# Editing a nanobody against ribosomal protein eS17

A tyrosine on a helix, flanked by glutamates on one side and a patch of aliphatic side chains on the other, marks the site considered here on small ribosomal subunit protein eS17 from Methanopyrus kandleri. The binder is a nanobody (VHH). All structures and outcomes are computed predictions, and none has been checked by experiment.

Target sequence: MGKVRPTFVKRPAREIVEKYEEYLTTDFEHNKKVVEIVARPKTKKLRNMIAGYVTHLMRLKERQREEGTE

Starting nanobody: QLQLQESGPGLVKPSETLSLTCTVSGGSVGGVLAREGWIRQPPGKGLEWIGHIVYPRRPKYNPSLENRVTISVDTSKNQFSLKLSSVTAADTAVYYCAREELDVVTDRYFDYRGQGTLVTVSS

Computed backbone of the complex, before any changes:
């Protein structure tokens, strides 16, 4: 009840970003394909939840790069 | 099924730009877990990595070449390309386009390579 994004979504998403950042983008549809292959989630719902958080993390990383470049 | 084919001039004059294109068939350029790039083999020498791209991310280049090399992708033509500026005789080599796809089950890459094209730098 206390989680907007549960641990079973956040932890795999962080691991995927850590291991596969080279193949990830800020586009949800692209990241969804990566998550399907590397994590093989049991359901499409779980895949989409993980891919959503992966995309969020990648967008955060891109914002940090832009701030560092300024 | 997926095939790569190099195209471009076989003869380039010194100081000019070497320009090659790789056409992907049986699949799409910029595959999900794929690196697409270029390697070369000068006569009598081993293979030298030039660079690669995981589209649409930025390319990564061999540090010894990075000031002269550009790799790009054209998704509308299903192609990726190499430009190498300010060439000299040392750039004479067989150039190969290549694609590596990560197989997460085996932790190994599926490797695709074109047949190669000889580019000679000569006056």
């Amino acid at each position: 009840m206390g989680k907007v994004r549960p641990t079973f979504v956040k932890r795999p998403a962080r691991e995927i970003v850590e291991k596969y950042e080279e193949y990830l983008t800020t586009d949800f549809e692209h990241n969804k394909k990566v998550v399907e292959i590397v994590a093989r989630p049991k359901t499409k719902k779980l895949r989409n939840m993980i891919a959503g958080y992966v995309t969020h993390l990648m967008r955060l990383k891109e914002r940090q790069r832009e701030e560092g470049t300024e | 099924q997926l095939q790569l084919q190099e195209s471009g001039p076989g003869l380039v004059k010194p100081s000019e730009t070497l320009s090659l294109t790789c056409t992907v068939s049986g699949g799409s350029v910029g595959g999900v877990l794929a690196r697409e790039g270029w390697i070369r083999q000068p006569p009598g020498k081993g293979l030298e990595w030039i660079g690669h791209i995981v589209y649409p991310r930025r390319p990564k280049y061999n540090p010894s070449l990075e000031n002269r090399v550009t790799i790009s992708v054209d998704t509308s033509k299903n192609q990726f390309s190499l430009k190498l500026s300010s060439v000299t005789a040392a750039d004479t080599a067989v150039y190969y386009c290549a694609r590596e796809e990560l197989d997460v089950v085996t932790d190994r890459y599926f490797d695709y390579r074109g047949q190669g094209t000889l580019v000679t730098v000569s006056s």

Numbering is sequential along each chain and follows no antibody scheme. The tyrosine, target Tyr23, initially meets all three binder loops: Leu33 in CDR1 and Val54 in CDR2 rest against it, and Tyr109 in CDR3 hydrogen-bonds to it. Binder Arg35 forms a salt bridge with target Glu22. Each mutant is made from, and compared with, the working design, meaning the best so far.

## Tyr55Gly, Pro56Gly, Arg57Gly and Val104Pro

In CDR2, Tyr55 has no stable contact, Pro56 touches target Thr25, and Arg57 hydrogen-bonds to the target backbone at Glu21, Glu22 and Leu24. In CDR3, Val104 lies against target Ile37 and Val38.

Predicted binding is essentially unchanged, and the edits are dropped. The glycines give up those CDR2 contacts, whereas Pro104 keeps the valine's partners and adds target Tyr20, and binder Arg58 pairs with target Glu62. Gains may offset losses.

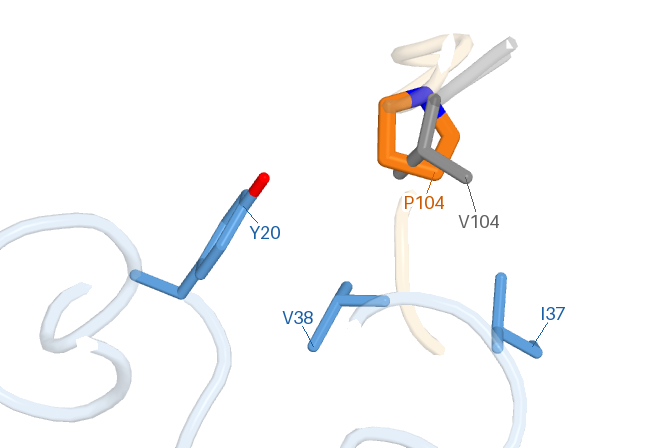
Val104Pro beside target Tyr20, Ile37 and Val38, with the old side chain gray, the new one orange and target residues blue. Each close-up shows one of several predicted models, with close polar atoms joined by dashes; the description keeps to bonds found in a majority of the models.

## Val54Thr and Arg57Gly

Val54 sits against target Glu22 and Tyr23, next to the backbone stretch held by Arg57.

The pair is computed to be neutral and is not kept. Thr54 preserves the packing and adds a hydrogen bond to the Glu22 backbone. Together with a salt bridge from binder Arg58 to target Glu62, this may compensate for the lost arginine bonds.

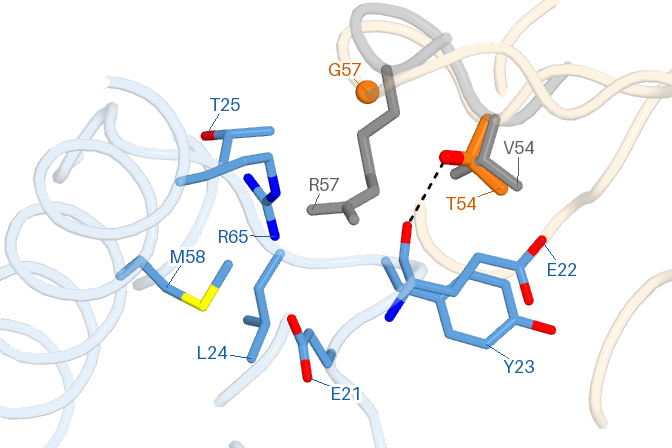
Arg57Gly and Val54Thr with target Glu21 through Thr25, Met58 and Arg65.

## Ser28Pro and Arg57Glu

Ser28 in CDR1 has no regular target partner, while Arg57 bonds to the target backbone and leans on Glu22.

This mutant is a poorer predicted binder and is discarded. Its placement on the target is too uncertain to assign contacts. Since mutants with glycine at 57 hold level, repulsion from target Glu21 and Glu22 is a likelier cause than loss of arginine alone, although Pro28 could also distort CDR1.

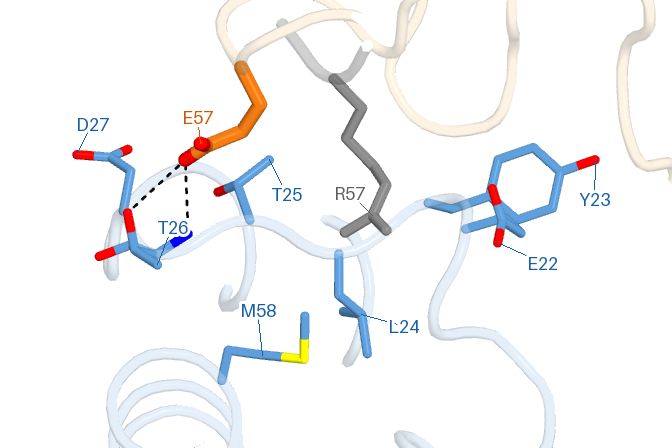
Arg57Glu with target Glu22 through Asp27 and Met58.

## Val54Thr, Tyr55Ala, Pro56Ala and Val104Pro

Val54 contacts target Glu22 and Tyr23, Pro56 meets Thr25, and Val104 covers Ile37 and Val38. Tyr55 lacks a consistent partner.

The combination is predicted to improve binding and becomes the working design. Thr54 bonds to the Glu22 backbone, Ala55 grazes target His30, Ala56 settles against Tyr23, and Pro104 retains both aliphatic partners. Binder Arg57 releases Glu22 and Leu24, while Arg58 reaches the Glu21 backbone. CDR2 may fit better in this arrangement, but no single edit can be credited.

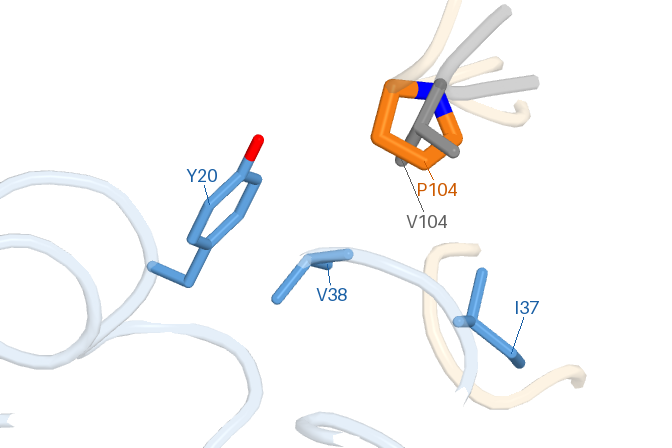
Val104Pro with target Tyr20, Ile37 and Val38.

## Ala34Ser

Ala34 in CDR1 only brushes target Tyr23.

The mutant is equivalent by the score, so alanine stays. Ser34 is just as marginal, and its hydroxyl finds no target partner. Some contacts lapse elsewhere, including that of binder Val32 with target Lys33, at no evident cost.

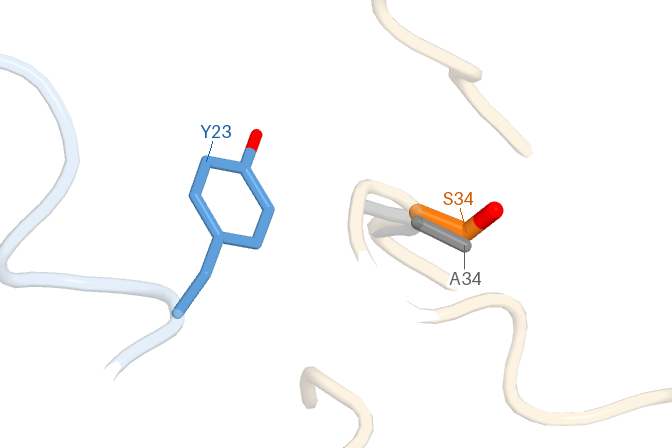
Ala34Ser beside target Tyr23.

## Val32Leu and Val105Asp

Val32 in CDR1 lies along a target helix at Lys33, Val34 and Ile37. Val105 in CDR3 makes no lasting contact.

These edits are computed to be favorable, and both are carried forward. Leu32 covers the same residues with a larger side chain, and Asp105 forms a salt bridge with target Arg40. Fuller hydrophobic packing, the new charge pair or both could account for the gain.

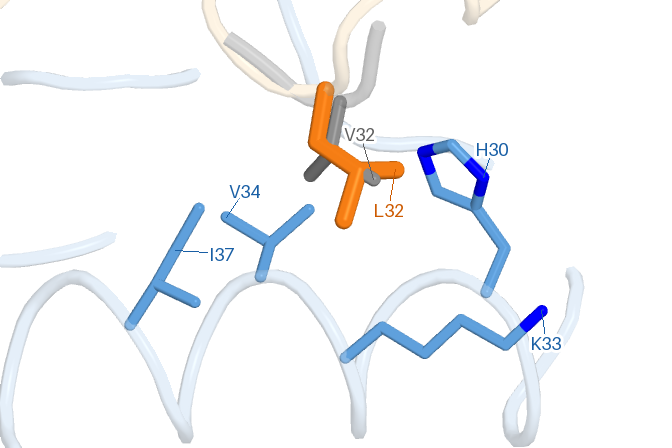
Val32Leu with target His30, Lys33, Val34 and Ile37.

## Ala34Ser and Glu101Asp

Ala34 remains at the fringe of target Tyr23, and Glu101 in CDR3 has no persistent target contact.

The mutant is slightly superior by the score and becomes the working design. Ser34 still only skims Tyr23 and Asp101 gains no partner, so the contacts do not explain this small advance.

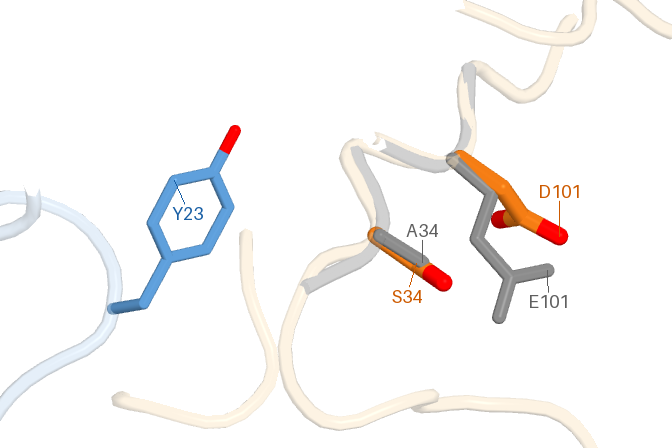
Ala34Ser and Glu101Asp with target Tyr23.

## Gly30Ile and Asp107Gly

Gly30 in CDR1 does not engage the target steadily, whereas Asp107 in CDR3 forms a salt bridge with target Lys19.

The pair is predicted to impair binding and is rejected. Neither new residue finds a partner, and binder Ala56 slips off target Tyr23. Losing the Lys19 bridge is a plausible cause, though removing one glycine and adding another could also alter both loops.

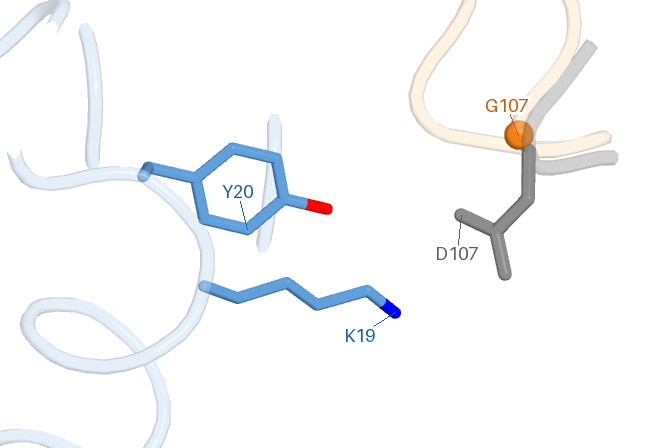
Asp107Gly with target Lys19 and Tyr20.

## Pro59Thr

Pro59 in CDR2 has no stable contact with the target.

The mutant is a better predicted binder, and threonine is retained. Thr59 has no target partner either, but neighboring Arg58 gains a hydrogen bond to the target Glu21 backbone. The effect appears indirect: removing the proline ring may let the loop position Arg58 better.

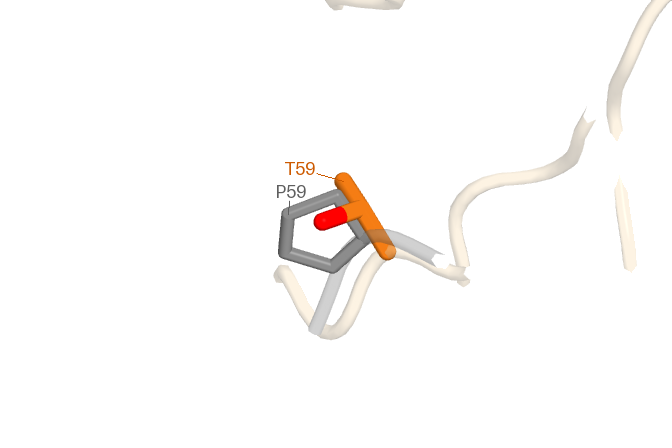
Pro59Thr, with no target residue near enough to be drawn.

## Arg57Gly and Arg108Glu

In the working design, neither Arg57 nor the CDR3 residue Arg108 holds a regular target contact.

The edits leave predicted binding about level and are not adopted. Their replacements are similarly unengaged. Binder Arg58 gains a salt bridge with target Glu62 while binder His52 loses its hydrogen bond to Glu22, possibly an even exchange.

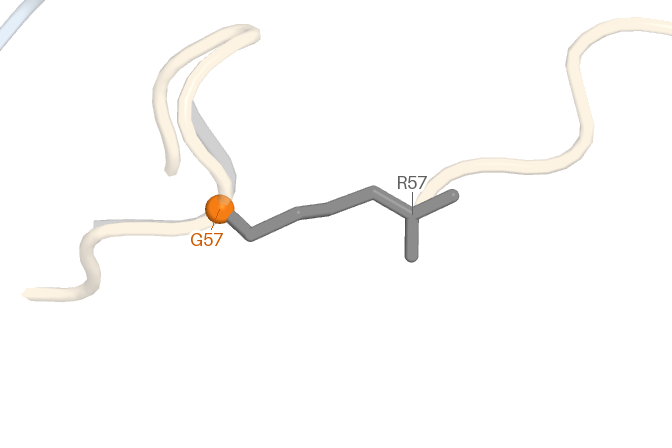
Arg57Gly, with no target residue within drawing range.

## Leu33Phe and His52Lys

Leu33 nestles against target Tyr23 and Val38, and His52 in CDR2 hydrogen-bonds to target Glu22.

This combination is computed to be strongly unfavorable and is set aside. Phe33 additionally reaches target Val34 and Ile37, but binder Leu32 loses Ile37, and Lys52 makes no steady contact despite a charge complementary to Glu22. The ring may crowd the patch, or lysine may lack the geometry for histidine's bond; the two effects are not separated.

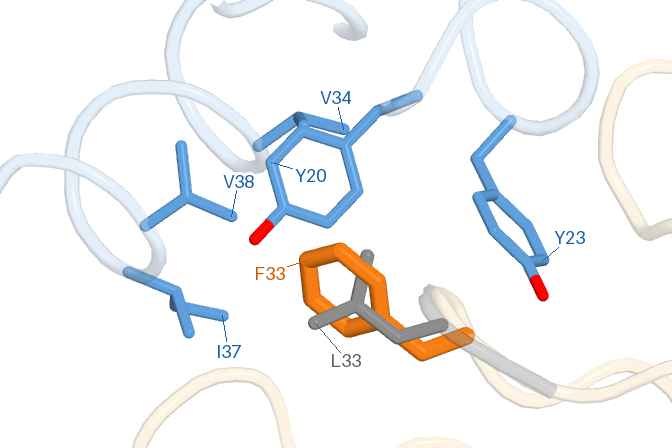
Leu33Phe among target Tyr20, Tyr23, Val34, Ile37 and Val38.

## Leu32Ser and Arg58Lys

Leu32 now rests on target Lys33 and Ile37. Arg58 bonds to the target backbone at Glu21 and Leu24, lies across Glu22, and sits near the like charge of target Arg65.

The mutant is a far poorer predicted binder, and neither edit is kept. Lys58 reproduces the backbone bonds and packing, whereas Ser32 makes only glancing contacts. This suggests that lost hydrophobic packing at 32 is the main cost, without excluding a contribution from lysine.

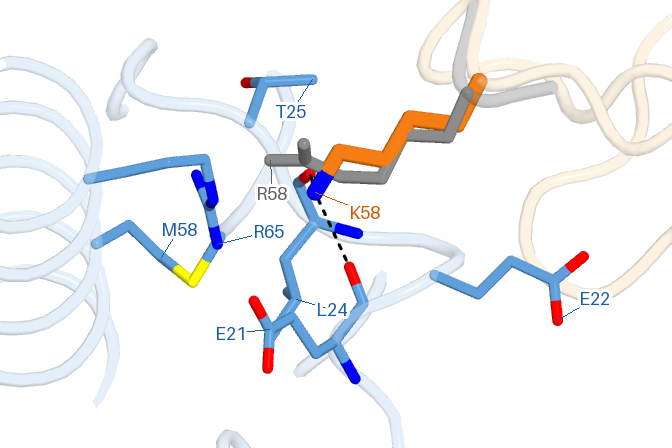
Arg58Lys with target Glu21, Glu22, Leu24, Thr25, Met58 and Arg65.

## Ala56Pro

Ala56 fits against target Tyr23 and Leu24, and the edit restores the starting residue.

The reversion is inferior by the score, so alanine remains. Pro56 keeps Tyr23 but trades Leu24 for Thr25, and binder Arg58 loses its bond to the Glu21 backbone. As at 59, proline may restrict the loop to a less suitable shape.

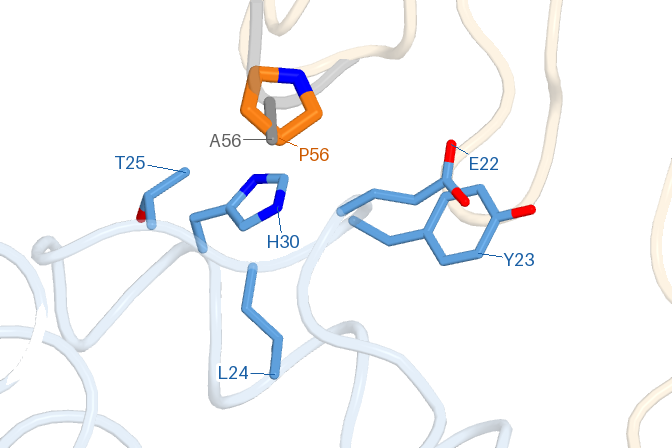
Ala56Pro with target Glu22 through Thr25 and His30.

## Thr54Val

Thr54 touches target Glu22 and Tyr23 and hydrogen-bonds to the Glu22 backbone. Valine is similar in shape, with a methyl in place of the hydroxyl.

The edit is predicted to impair binding and is dropped. Val54 retains only Tyr23, binder His52 loses Glu22, and Ala56 leaves Tyr23 and Leu24. New contacts from binder Arg57 to target His30 and from Arg58 to Glu62 do not make up the difference. The hydroxyl probably anchors this version of CDR2, although it brings no net gain when paired with Arg57Gly in the starting design.

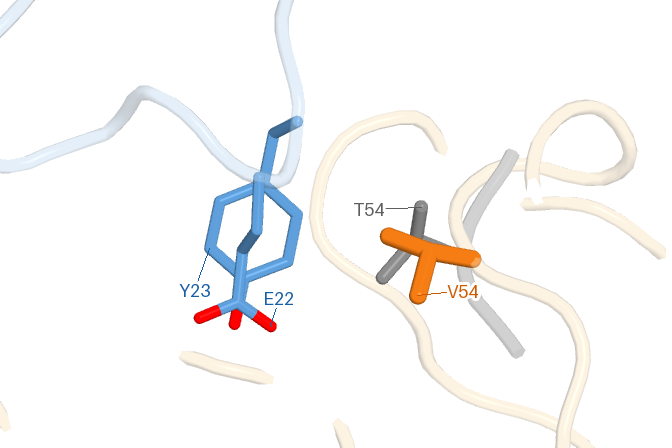
Thr54Val beside target Glu22 and Tyr23.

## The final design and what the target favors

The best design carries Val32Leu, Ala34Ser, Val54Thr, Tyr55Ala, Pro56Ala, Pro59Thr, Glu101Asp, Val104Pro and Val105Asp. It is a far better predicted binder than the start, and its interface is modelled with confidence.

Final sequence: QLQLQESGPGLVKPSETLSLTCTVSGGSVGGLLSREGWIRQPPGKGLEWIGHITAARRTKYNPSLENRVTISVDTSKNQFSLKLSSVTAADTAVYYCAREDLDPDTDRYFDYRGQGTLVTVSS

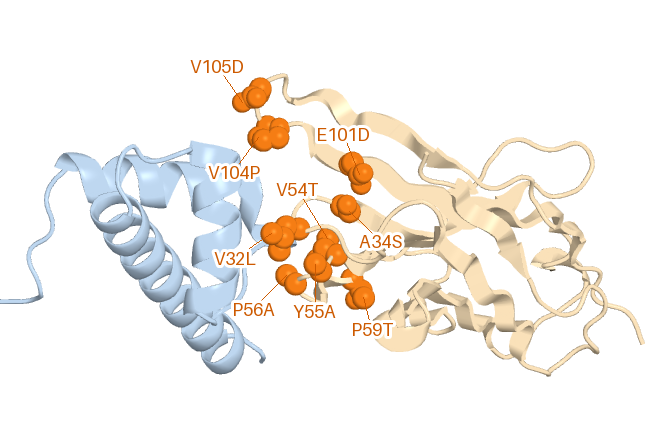
The final complex, with the target pale blue, the binder pale orange and side chains that differ from the start as orange spheres.

The predictions favor a binder that surrounds target Tyr23, with packing from Leu33, Thr54 and Ala56 and hydrogen bonds from Arg35 and Tyr109. Along target Glu21 to Leu24, they favor well-placed polar groups: Arg35 and His52 engage Glu22, while Thr54 and Arg58 bond to the backbone. Single edits support threonine over valine at 54, alanine over proline at 56, and threonine over proline at 59.

With less direct support, the models favor aliphatic side chains against the helices: binder Leu32 on target Lys33 and Ile37, Leu33 and Pro104 on Val38, and Leu102 on Tyr20. Binder aspartates at 105 and 107 complement target Arg40 and Lys19. Changes to avoid, each seen only alongside another edit, include a small polar residue at 32, an aromatic ring at 33, lysine at 52, glutamate at 57 and removal of the acid at 107.